The target is catabolic 3-dehydroquinase 1 from Aspergillus fumigatus.

Target sequence: MGKSILLINGPNLNLLGTREPHIYGNTTLADVEASCKAHAESLGATLATFQSNHEGAIIDRIQAARGNVDGIIINPGAFTHTSVAIRDALLGVGIPFIELHVSNVHAREPWRHHSYFSDKAAGIIVGLGVYGYKVAVEHVALNFKERAAL

Starting minibinder: MILQLIEDKNGPSLNIILKIPNLEGKDEVEYDVTEEEMKKVLEKFFSPELAEEIIEEAKKRPGVKYKVILRKHQ

In silico complex, binder last:
Amino acid sequence: MGKSILLINGPNLNLLGTREPHIYGNTTLADVEASCKAHAESLGATLATFQSNHEGAIIDRIQAARGNVDGIIINPGAFTHTSVAIRDALLGVGIPFIELHVSNVHAREPWRHHSYFSDKAAGIIVGLGVYGYKVAVEHVALNFKERAAL
Amino acid sequence: MILQLIEDKNGPSLNIILKIPNLEGKDEVEYDVTEEEMKKVLEKFFSPELAEEIIEEAKKRPGVKYKVILRKHQ
Repeated sequence: MGKSILLINGPNLNLLGTREPHIYGNTTLADVEASCKAHAESLGATLATFQSNHEGAIIDRIQAARGNVDGIIINPGAFTHTSVAIRDALLGVGIPFIELHVSNVHAREPWRHHSYFSDKAAGIIVGLGVYGYKVAVEHVALNFKERAAL
Repeated sequence: MILQLIEDKNGPSLNIILKIPNLEGKDEVEYDVTEEEMKKVLEKFFSPELAEEIIEEAKKRPGVKYKVILRKHQ
């Protein structure tokens, strides 16, 4: 029917809205998830959400999306800079994905400049604060292709 | 597509980076654009309402510039 979208948030993003408000603001992850689900529905799409601090749990969730999801939006948190394993999971399921960062990671520590996802992401959204989530949802909903019918 | 709101030594900018097949002669080309031109580019990917919201978020940074960057498709 409409597109099925999976939003994945990596480590520590469960603290969004309470941590470093000068960087991330006061909007909680629960607020983001609710807003993005409503926005997806307004566009005729559906949004599932998942957050974990555990690399393996993120990998398992990506694998569970195989064949069931038209697009993934992932804010990998610190795993952006370390996780070949999550990169390989995304490539293995063959689902196009958007890499998302709330803050401008390029203005922070030098080690935040490298991403294991950027070269393979279908799109990248950086530095728009929590608005980046809505932007990503809309981009997937309007511009990604639906799965082939079986 | 890459959409970024960044600040570097040249100040804040809202950049959209688009991959273009057959970009001749260069790996990428950068254009400084007006706010209205950026809004029209964003409307190719987003609703007019969300394109306006993106612009309004960028305008919170005094002196923000808008750039369209065409990058060679690999």

All structures and binding outcomes here are computed predictions, not measurements.

Round 1. Would a binder with p.Phe46Trp and p.Glu52Lys bind more weakly or more strongly than the starting design? Its loop residue Phe46 rests against target Val135, Glu138 and His139; its Glu52 makes no lasting contact.

Result: Much more strongly, by prediction, making this the incumbent. Trp46 keeps those contacts and adds a hydrogen bond to the target's Val135 backbone. Its indole NH, which phenylalanine lacks, plausibly explains the gain, though neither change is tested alone.

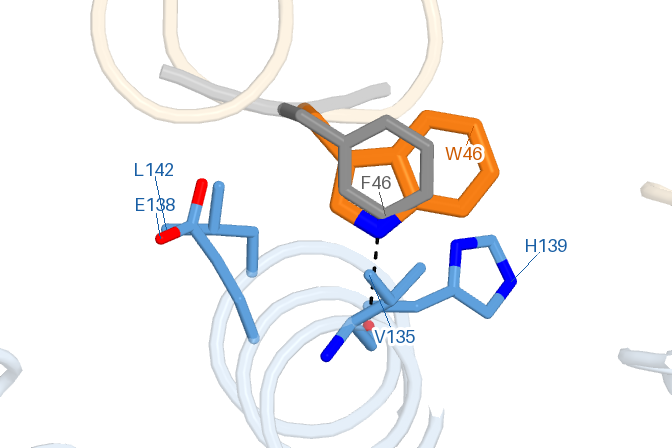
Binder p.Phe46Trp, with the old side chain gray, the new one orange, and target Val135, Glu138, His139 and Leu142 blue. Only one of the repeated predictions is pictured each time, with dashes for its possible hydrogen bonds; the text counts only contacts that most of the models share.

Round 2. Could p.Phe45Tyr and p.Leu50Ser boost binding? Binder Phe45 meets target His139 and Asn143, while binder Leu50, in the second helix, lies against target Lys134, Val135 and Glu138.

Result: No, predicted binding stays level, and the incumbent stands. Tyr45 preserves the old contacts. Ser50 trades packing for a hydrogen bond to target Glu138, perhaps an even exchange.

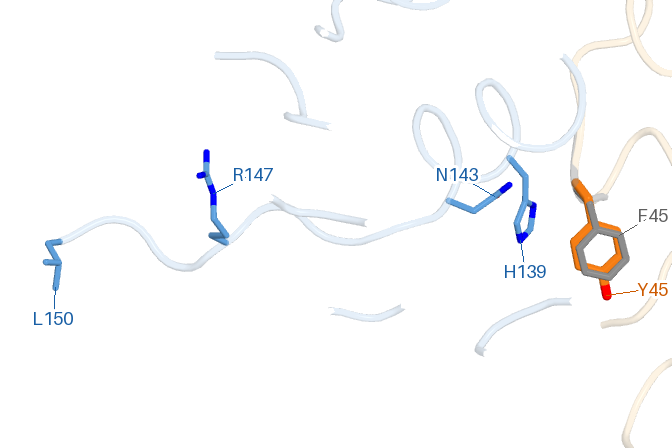
Binder p.Phe45Tyr beside target His139, Asn143 and Arg147.

Round 3. Do p.Lys19Met, p.Glu49Thr and p.Tyr66Phe enhance binding? Of these binder residues, only Lys19 reaches the target, grazing its Ser118.

Result: No, modelled binding is essentially unaltered, and none is kept. The new residues make no steady target contact.

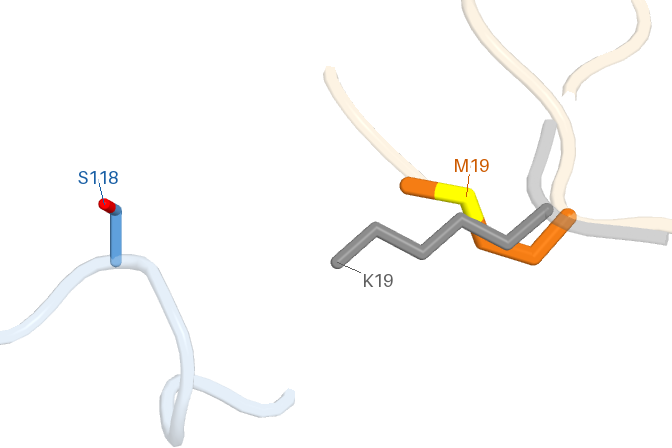
Binder p.Lys19Met near target Ser118.

Round 4. Is binding enhanced by p.Trp46Phe, p.Ser47Gly and p.Leu50Met? Binder Trp46 and Leu50 press on the target helix, whose Glu138 hydrogen-bonds to both backbone and side chain of binder Ser47.

Result: No, it is predicted to be greatly diminished. Met50 packs much as leucine does, but the loop's hydrogen bonds to target Val135 and Glu138 vanish, the likeliest cause.

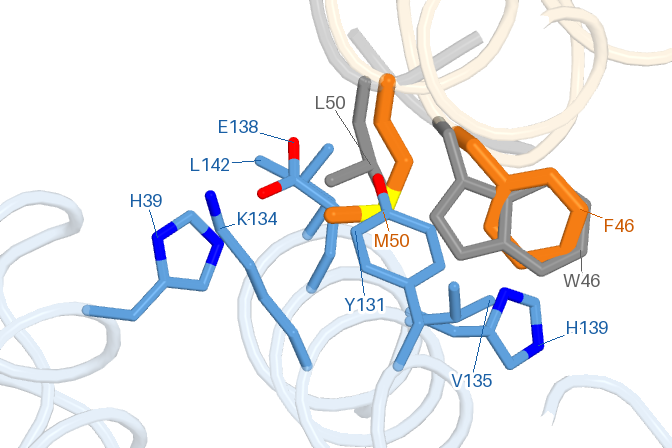
Binder p.Leu50Met and p.Trp46Phe with target Lys134, Val135, Glu138 and His139.

Round 5. If p.Ile6Ala, p.Ile17Val and p.Arg71Ser were the only differences from the incumbent, would binding remain the same? Binder Ile6 touches target Asn104; the others lack steady contacts.

Result: Yes, roughly, in the model, so the incumbent stays. Ala6 only brushes Asn104, while binder Val17 and Gln4 reach target Arg108, and binder Ile2 reaches target Trp111 and Arg112. These gains may offset a small loss.

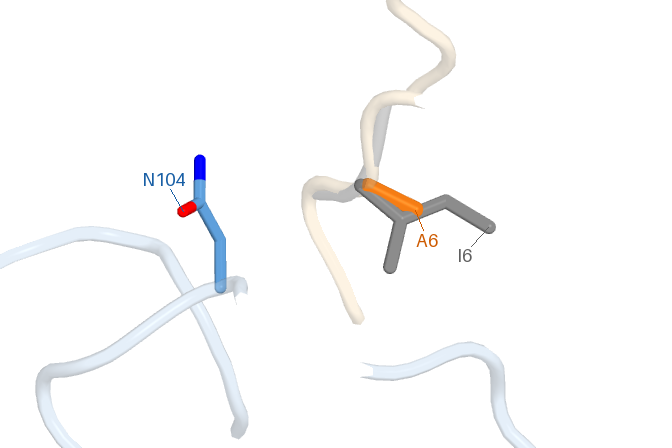
Binder p.Ile6Ala beside target Asn104.

Round 6. Would p.Gln4Phe, p.Leu50Ser and p.Glu53Ile weaken or strengthen binding? Binder Gln4 skims target Val126, and binder Leu50 sits against the target helix. Binder Glu53 hydrogen-bonds to target Tyr131 and forms a salt bridge with target Lys134.

Result: Weaken it, the prediction says. Phe4 finds target Glu109 and Trp111, and Ser50 bonds to target Glu138, but Ile53 merely leans on Tyr131. Since Ser50 is tolerated in round 2, losing Glu53's polar interactions is a reasonable suspect.

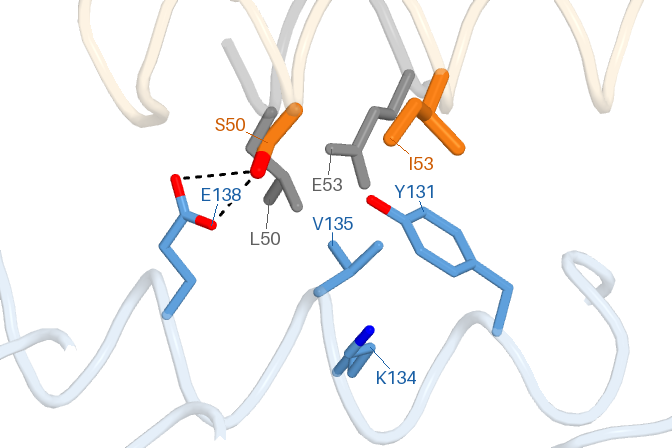
Binder p.Leu50Ser and p.Glu53Ile with target Tyr131, Lys134 and Glu138.

Round 7. Could p.Met1Leu and p.Ile2Tyr boost binding? In the binder's first strand, Met1 pairs with the backbone of target Ile124 and touches target His139; binder Ile2 rests on Ile124.

Result: No, they are expected to reduce it. Both positions keep their partners, and Leu1 and Tyr2 add hydrogen bonds to target Ala122 and His106, respectively. Binder Glu57 leaves target Tyr131, but the contacts do not clearly explain the decline.

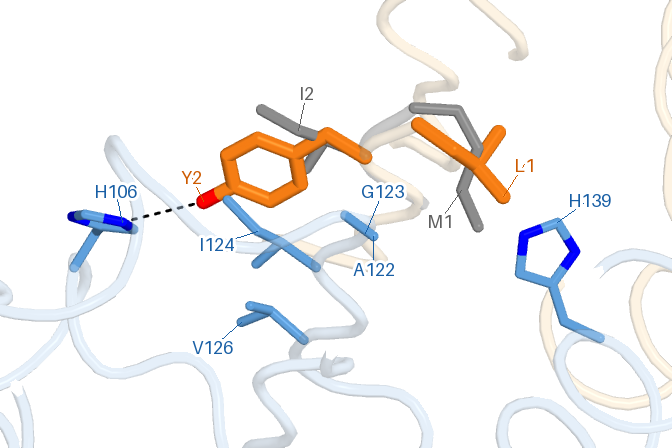
Binder p.Met1Leu and p.Ile2Tyr with target His106, Ala122, Ile124 and His139.

Round 8. Do p.Leu3Trp, p.Leu14Phe and p.Glu57Lys enhance binding? Binder Leu3 pairs with the target backbone at Ile124 and Val126 and contacts target Leu128, which binder Leu14 grazes. Binder Glu57 lies against target Tyr131.

Result: No, predicted binding falls sharply. The binder cannot be placed reliably, so its new contacts are unknown. Bulky tryptophan might disrupt the strand pairing, but any of the changes could contribute.

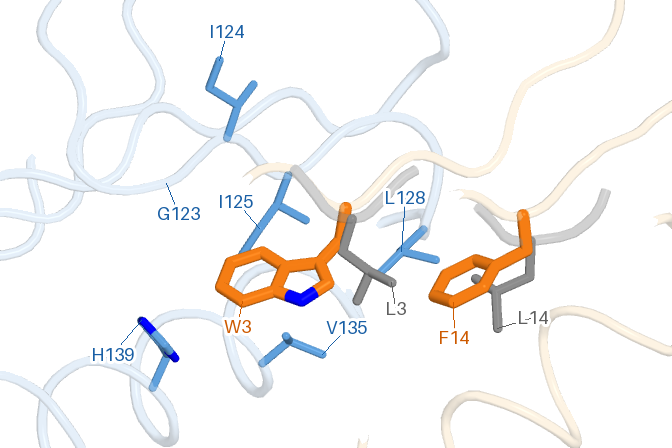
Binder p.Leu3Trp and p.Leu14Phe with target Ile124, Ile125, Leu128 and Val135.

Round 9. Is binding enhanced by p.Asn22Asp, p.Asp32Glu and p.Leu50Ile? Among these binder residues, only Leu50 has steady partners: target Lys134, Val135 and Glu138.

Result: No, computed binding is essentially unaltered, and the incumbent remains. Ile50 retains Lys134 and Glu138 but loses Val135, suggesting that this contact is dispensable.

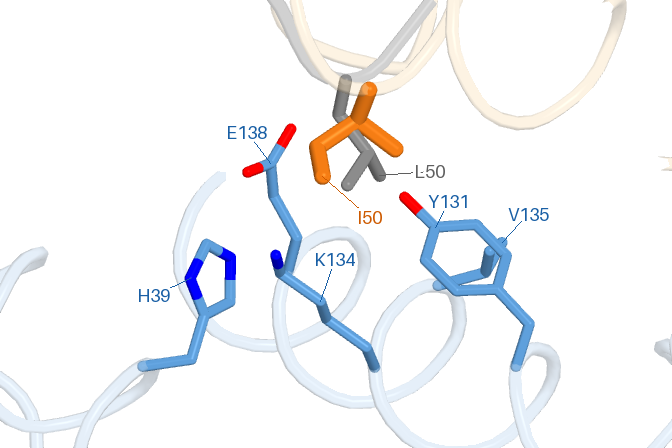
Binder p.Leu50Ile with target Lys134, Val135 and Glu138.

Round 10. With p.Ile20Val, p.Asn22Asp and p.Tyr66Phe, would binding remain the same? Binder Ile20 and Tyr66 lie in strands and Asn22 in a loop, none steadily touching the target.

Result: No, it is predicted to increase slightly, and all three join the incumbent. The replacements make no steady contact either, leaving the gain unexplained.

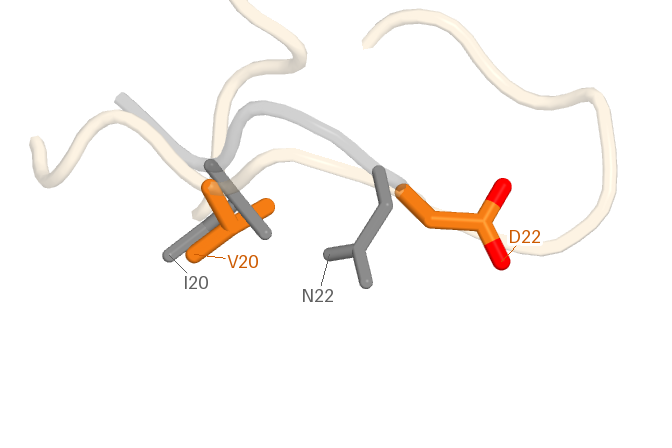
Binder p.Ile20Val and p.Asn22Asp, with no target residue near enough to draw.

Round 11. Would p.Gln4Glu, p.Glu24Gly and p.Ile55Val make binding weaker or stronger? Binder Gln4 brushes target Val126; the others have no regular partner.

Result: Probably neither; the predictions are roughly equal, and nothing is adopted. Glu4 still brushes Val126. Binder Leu5 gains a hydrogen bond to target Asn104 and binder Asp8 a salt bridge to target Arg108, perhaps balancing lost packing on target Asn104 and Tyr131.

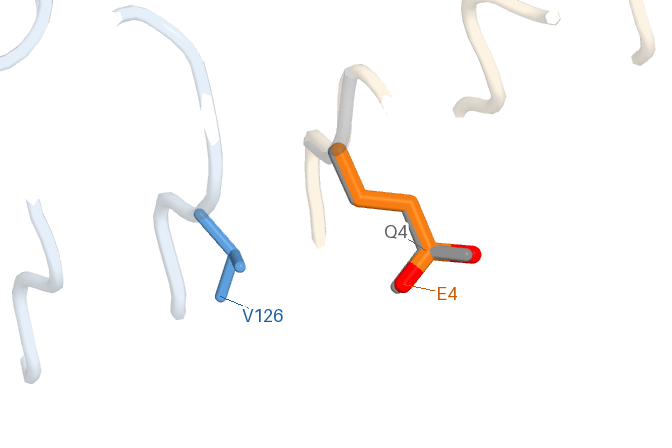
Binder p.Gln4Glu beside target Val126.

Round 12. Could p.Ile6Ala, p.Leu50Ala and p.His73Asn boost binding? In the binder, Ile6 meets target Asn104, Leu50 meets the target helix, and His73 has no steady partner.

Result: No, they lower modelled binding. Ala6 hardly reaches Asn104, and Ala50 keeps only target Glu138. Ala6 is tolerated in round 5, so suspicion falls on Ala50, which sheds packing without gaining serine's hydrogen bond.

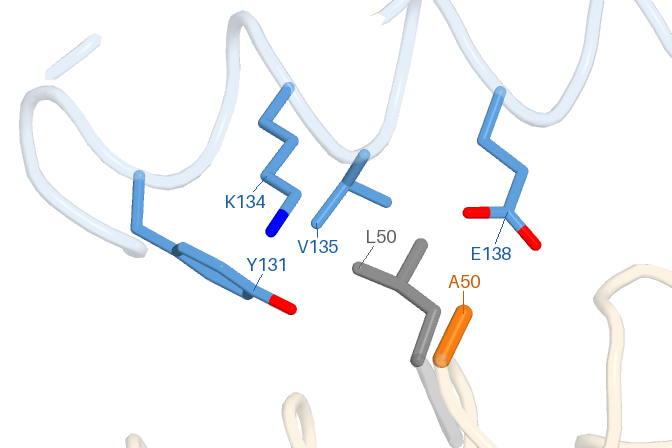
Binder p.Leu50Ala with target Lys134, Val135 and Glu138.

Round 13. Do p.Met1Tyr and p.Ile6Ser enhance binding? Binder Met1 engages target Ile124 and His139, and binder Ile6 touches target Asn104.

Result: No, they greatly reduce predicted binding. Tyr1 keeps the strand pairing, touches target Gly123 and hydrogen-bonds to His139, while Ser6 only skims Asn104. The contacts do not explain so large a drop, though a rigid ring may fit less well than flexible methionine.

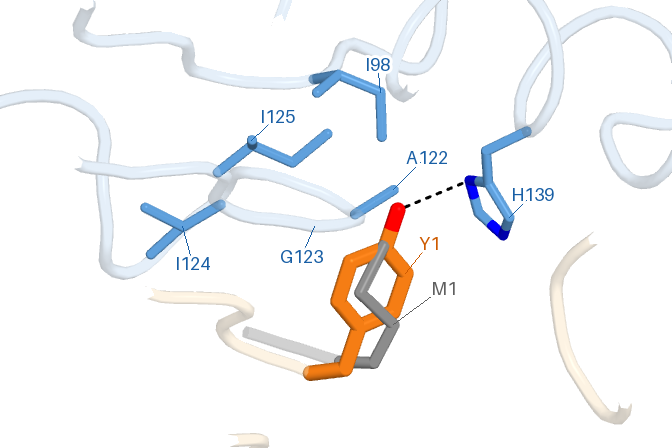
Binder p.Met1Tyr with target Gly123, Ile124 and His139.

Round 14. Is binding enhanced by p.Gln4Glu, p.Leu50Thr and p.His73Glu? In the binder, Gln4 grazes target Val126, Leu50 covers target Lys134, Val135 and Glu138, and His73 makes no lasting contact.

Result: Yes, slightly, by prediction, and this becomes the incumbent. Contacts at positions 4 and 73 are unchanged, but Thr50 both hydrogen-bonds to Glu138 and packs against it. Offering a hydroxyl and a methyl group together may help, though threonine's contribution is not isolated.

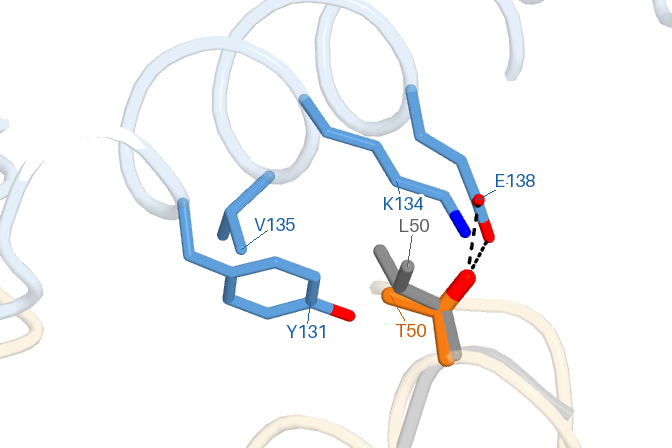
Binder p.Leu50Thr with target Lys134, Val135 and Glu138.

Round 15. If only p.Thr50Ala and p.Pro62Lys were introduced, would binding remain the same? Binder Thr50 holds target Glu138; binder loop residue Pro62 has no steady partner.

Result: No, it is expected to decrease. Ala50 only grazes target Tyr131 and Glu138, and Lys62 finds no partner. Losing threonine's hydrogen bond and packing is the probable reason.

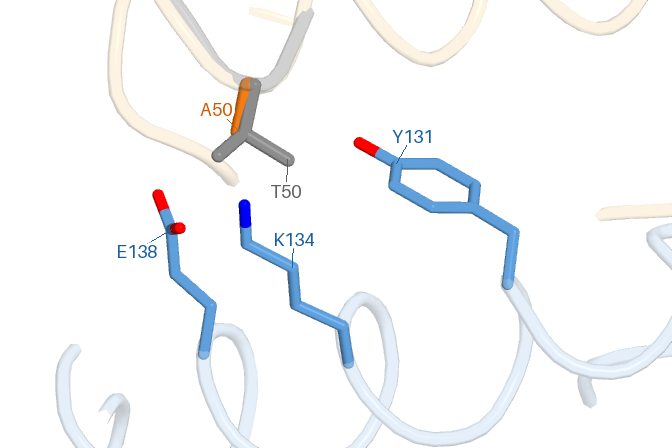
Binder p.Thr50Ala with target Tyr131, Lys134 and Glu138.

Round 16. Would p.Ser13Asp, p.Asp27Glu and p.Thr50Ser weaken or strengthen binding? Of these binder residues, only Thr50 has a steady partner, target Glu138.

Result: Weaken it slightly, in the model. Asp13 and Glu27 remain unengaged. Ser50 keeps the hydrogen bond but loses the packing, consistent with a modest role for threonine's methyl group.

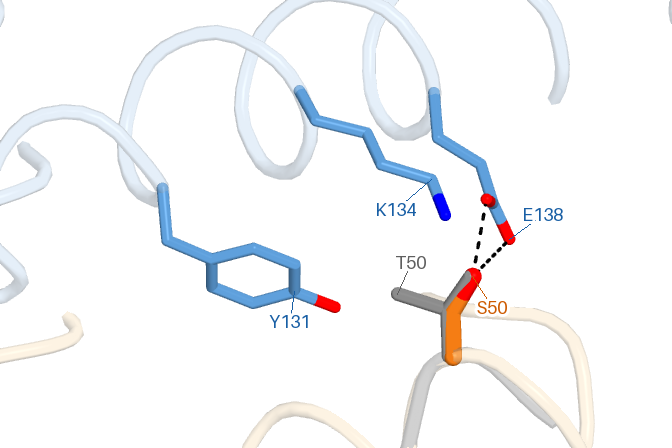
Binder p.Thr50Ser with target Tyr131, Lys134 and Glu138.

Round 17. Could p.Ile2Leu, p.Glu53Met and p.Arg61Tyr boost binding? In the binder, Ile2 rests on target Ile124, Glu53 bonds to target Tyr131 and Lys134, and Arg61 brushes target Gly127.

Result: No, they reduce computed binding. Leu2 still meets Ile124, and Tyr61 makes no steady contact. Met53 touches Tyr131 without the hydrogen bond or salt bridge, again suggesting that glutamate's carboxylate matters.

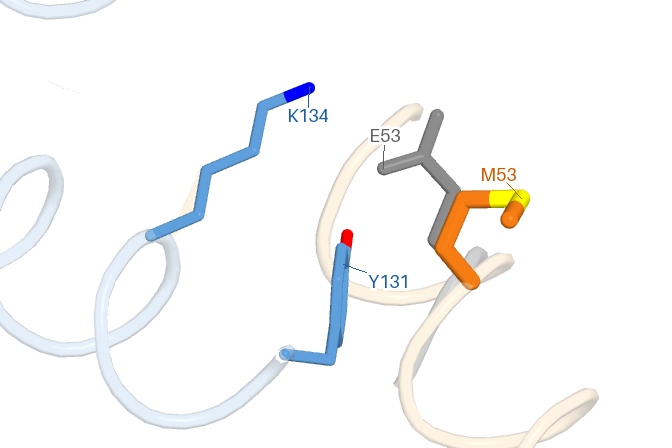
Binder p.Glu53Met with target Tyr131 and Lys134.

The best design overall comes from round 14 and carries p.Gln4Glu, p.Ile20Val, p.Asn22Asp, p.Phe46Trp, p.Leu50Thr, p.Glu52Lys, p.Tyr66Phe and p.His73Glu. It is predicted to bind far better than the start, through a confidently modelled interface.

Final sequence: MILELIEDKNGPSLNIILKVPDLEGKDEVEYDVTEEEMKKVLEKFWSPETAKEIIEEAKKRPGVKFKVILRKEQ

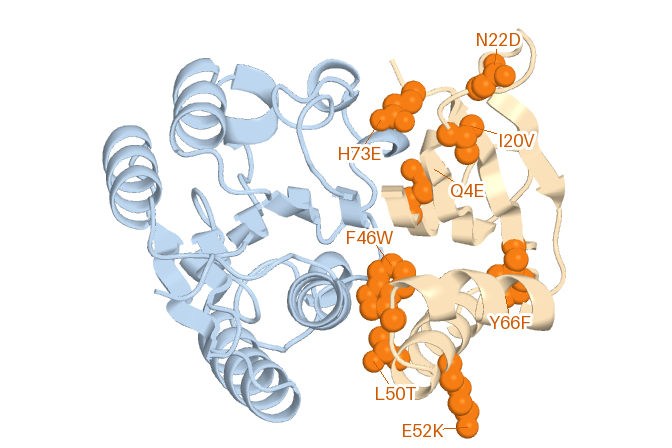
The whole final complex, with the target pale blue, the binder pale orange and changed side chains as orange spheres.

The predictions favor a binder that grips both a strand and a helix of this target. Binder Met1, Leu3 and Leu5 pair backbone to backbone with the target strand at Ile124 and Val126. Their nonpolar side chains, with that of binder Ile2, cover target Ile124, Leu128 and His139.

Along the target helix, the favored binder residues are an aromatic at 45 against target His139, tryptophan at 46 to pack and bond to the target's Val135 backbone, and serine at 47 to hold target Glu138. Threonine appears best at 50 by a small margin, with leucine, isoleucine and serine close behind. Binder Glu53 complements target Tyr131 and Lys134, while nonpolar binder Ile54 covers target Val135.

The predictions argue against aromatics at binder positions 1 to 4, stripping hydrogen bonds from 46 and 47, alanine at 50, and nonpolar residues at 53. Each lesson is an inference from changes made in groups, and added contacts alone do not guarantee better predicted binding.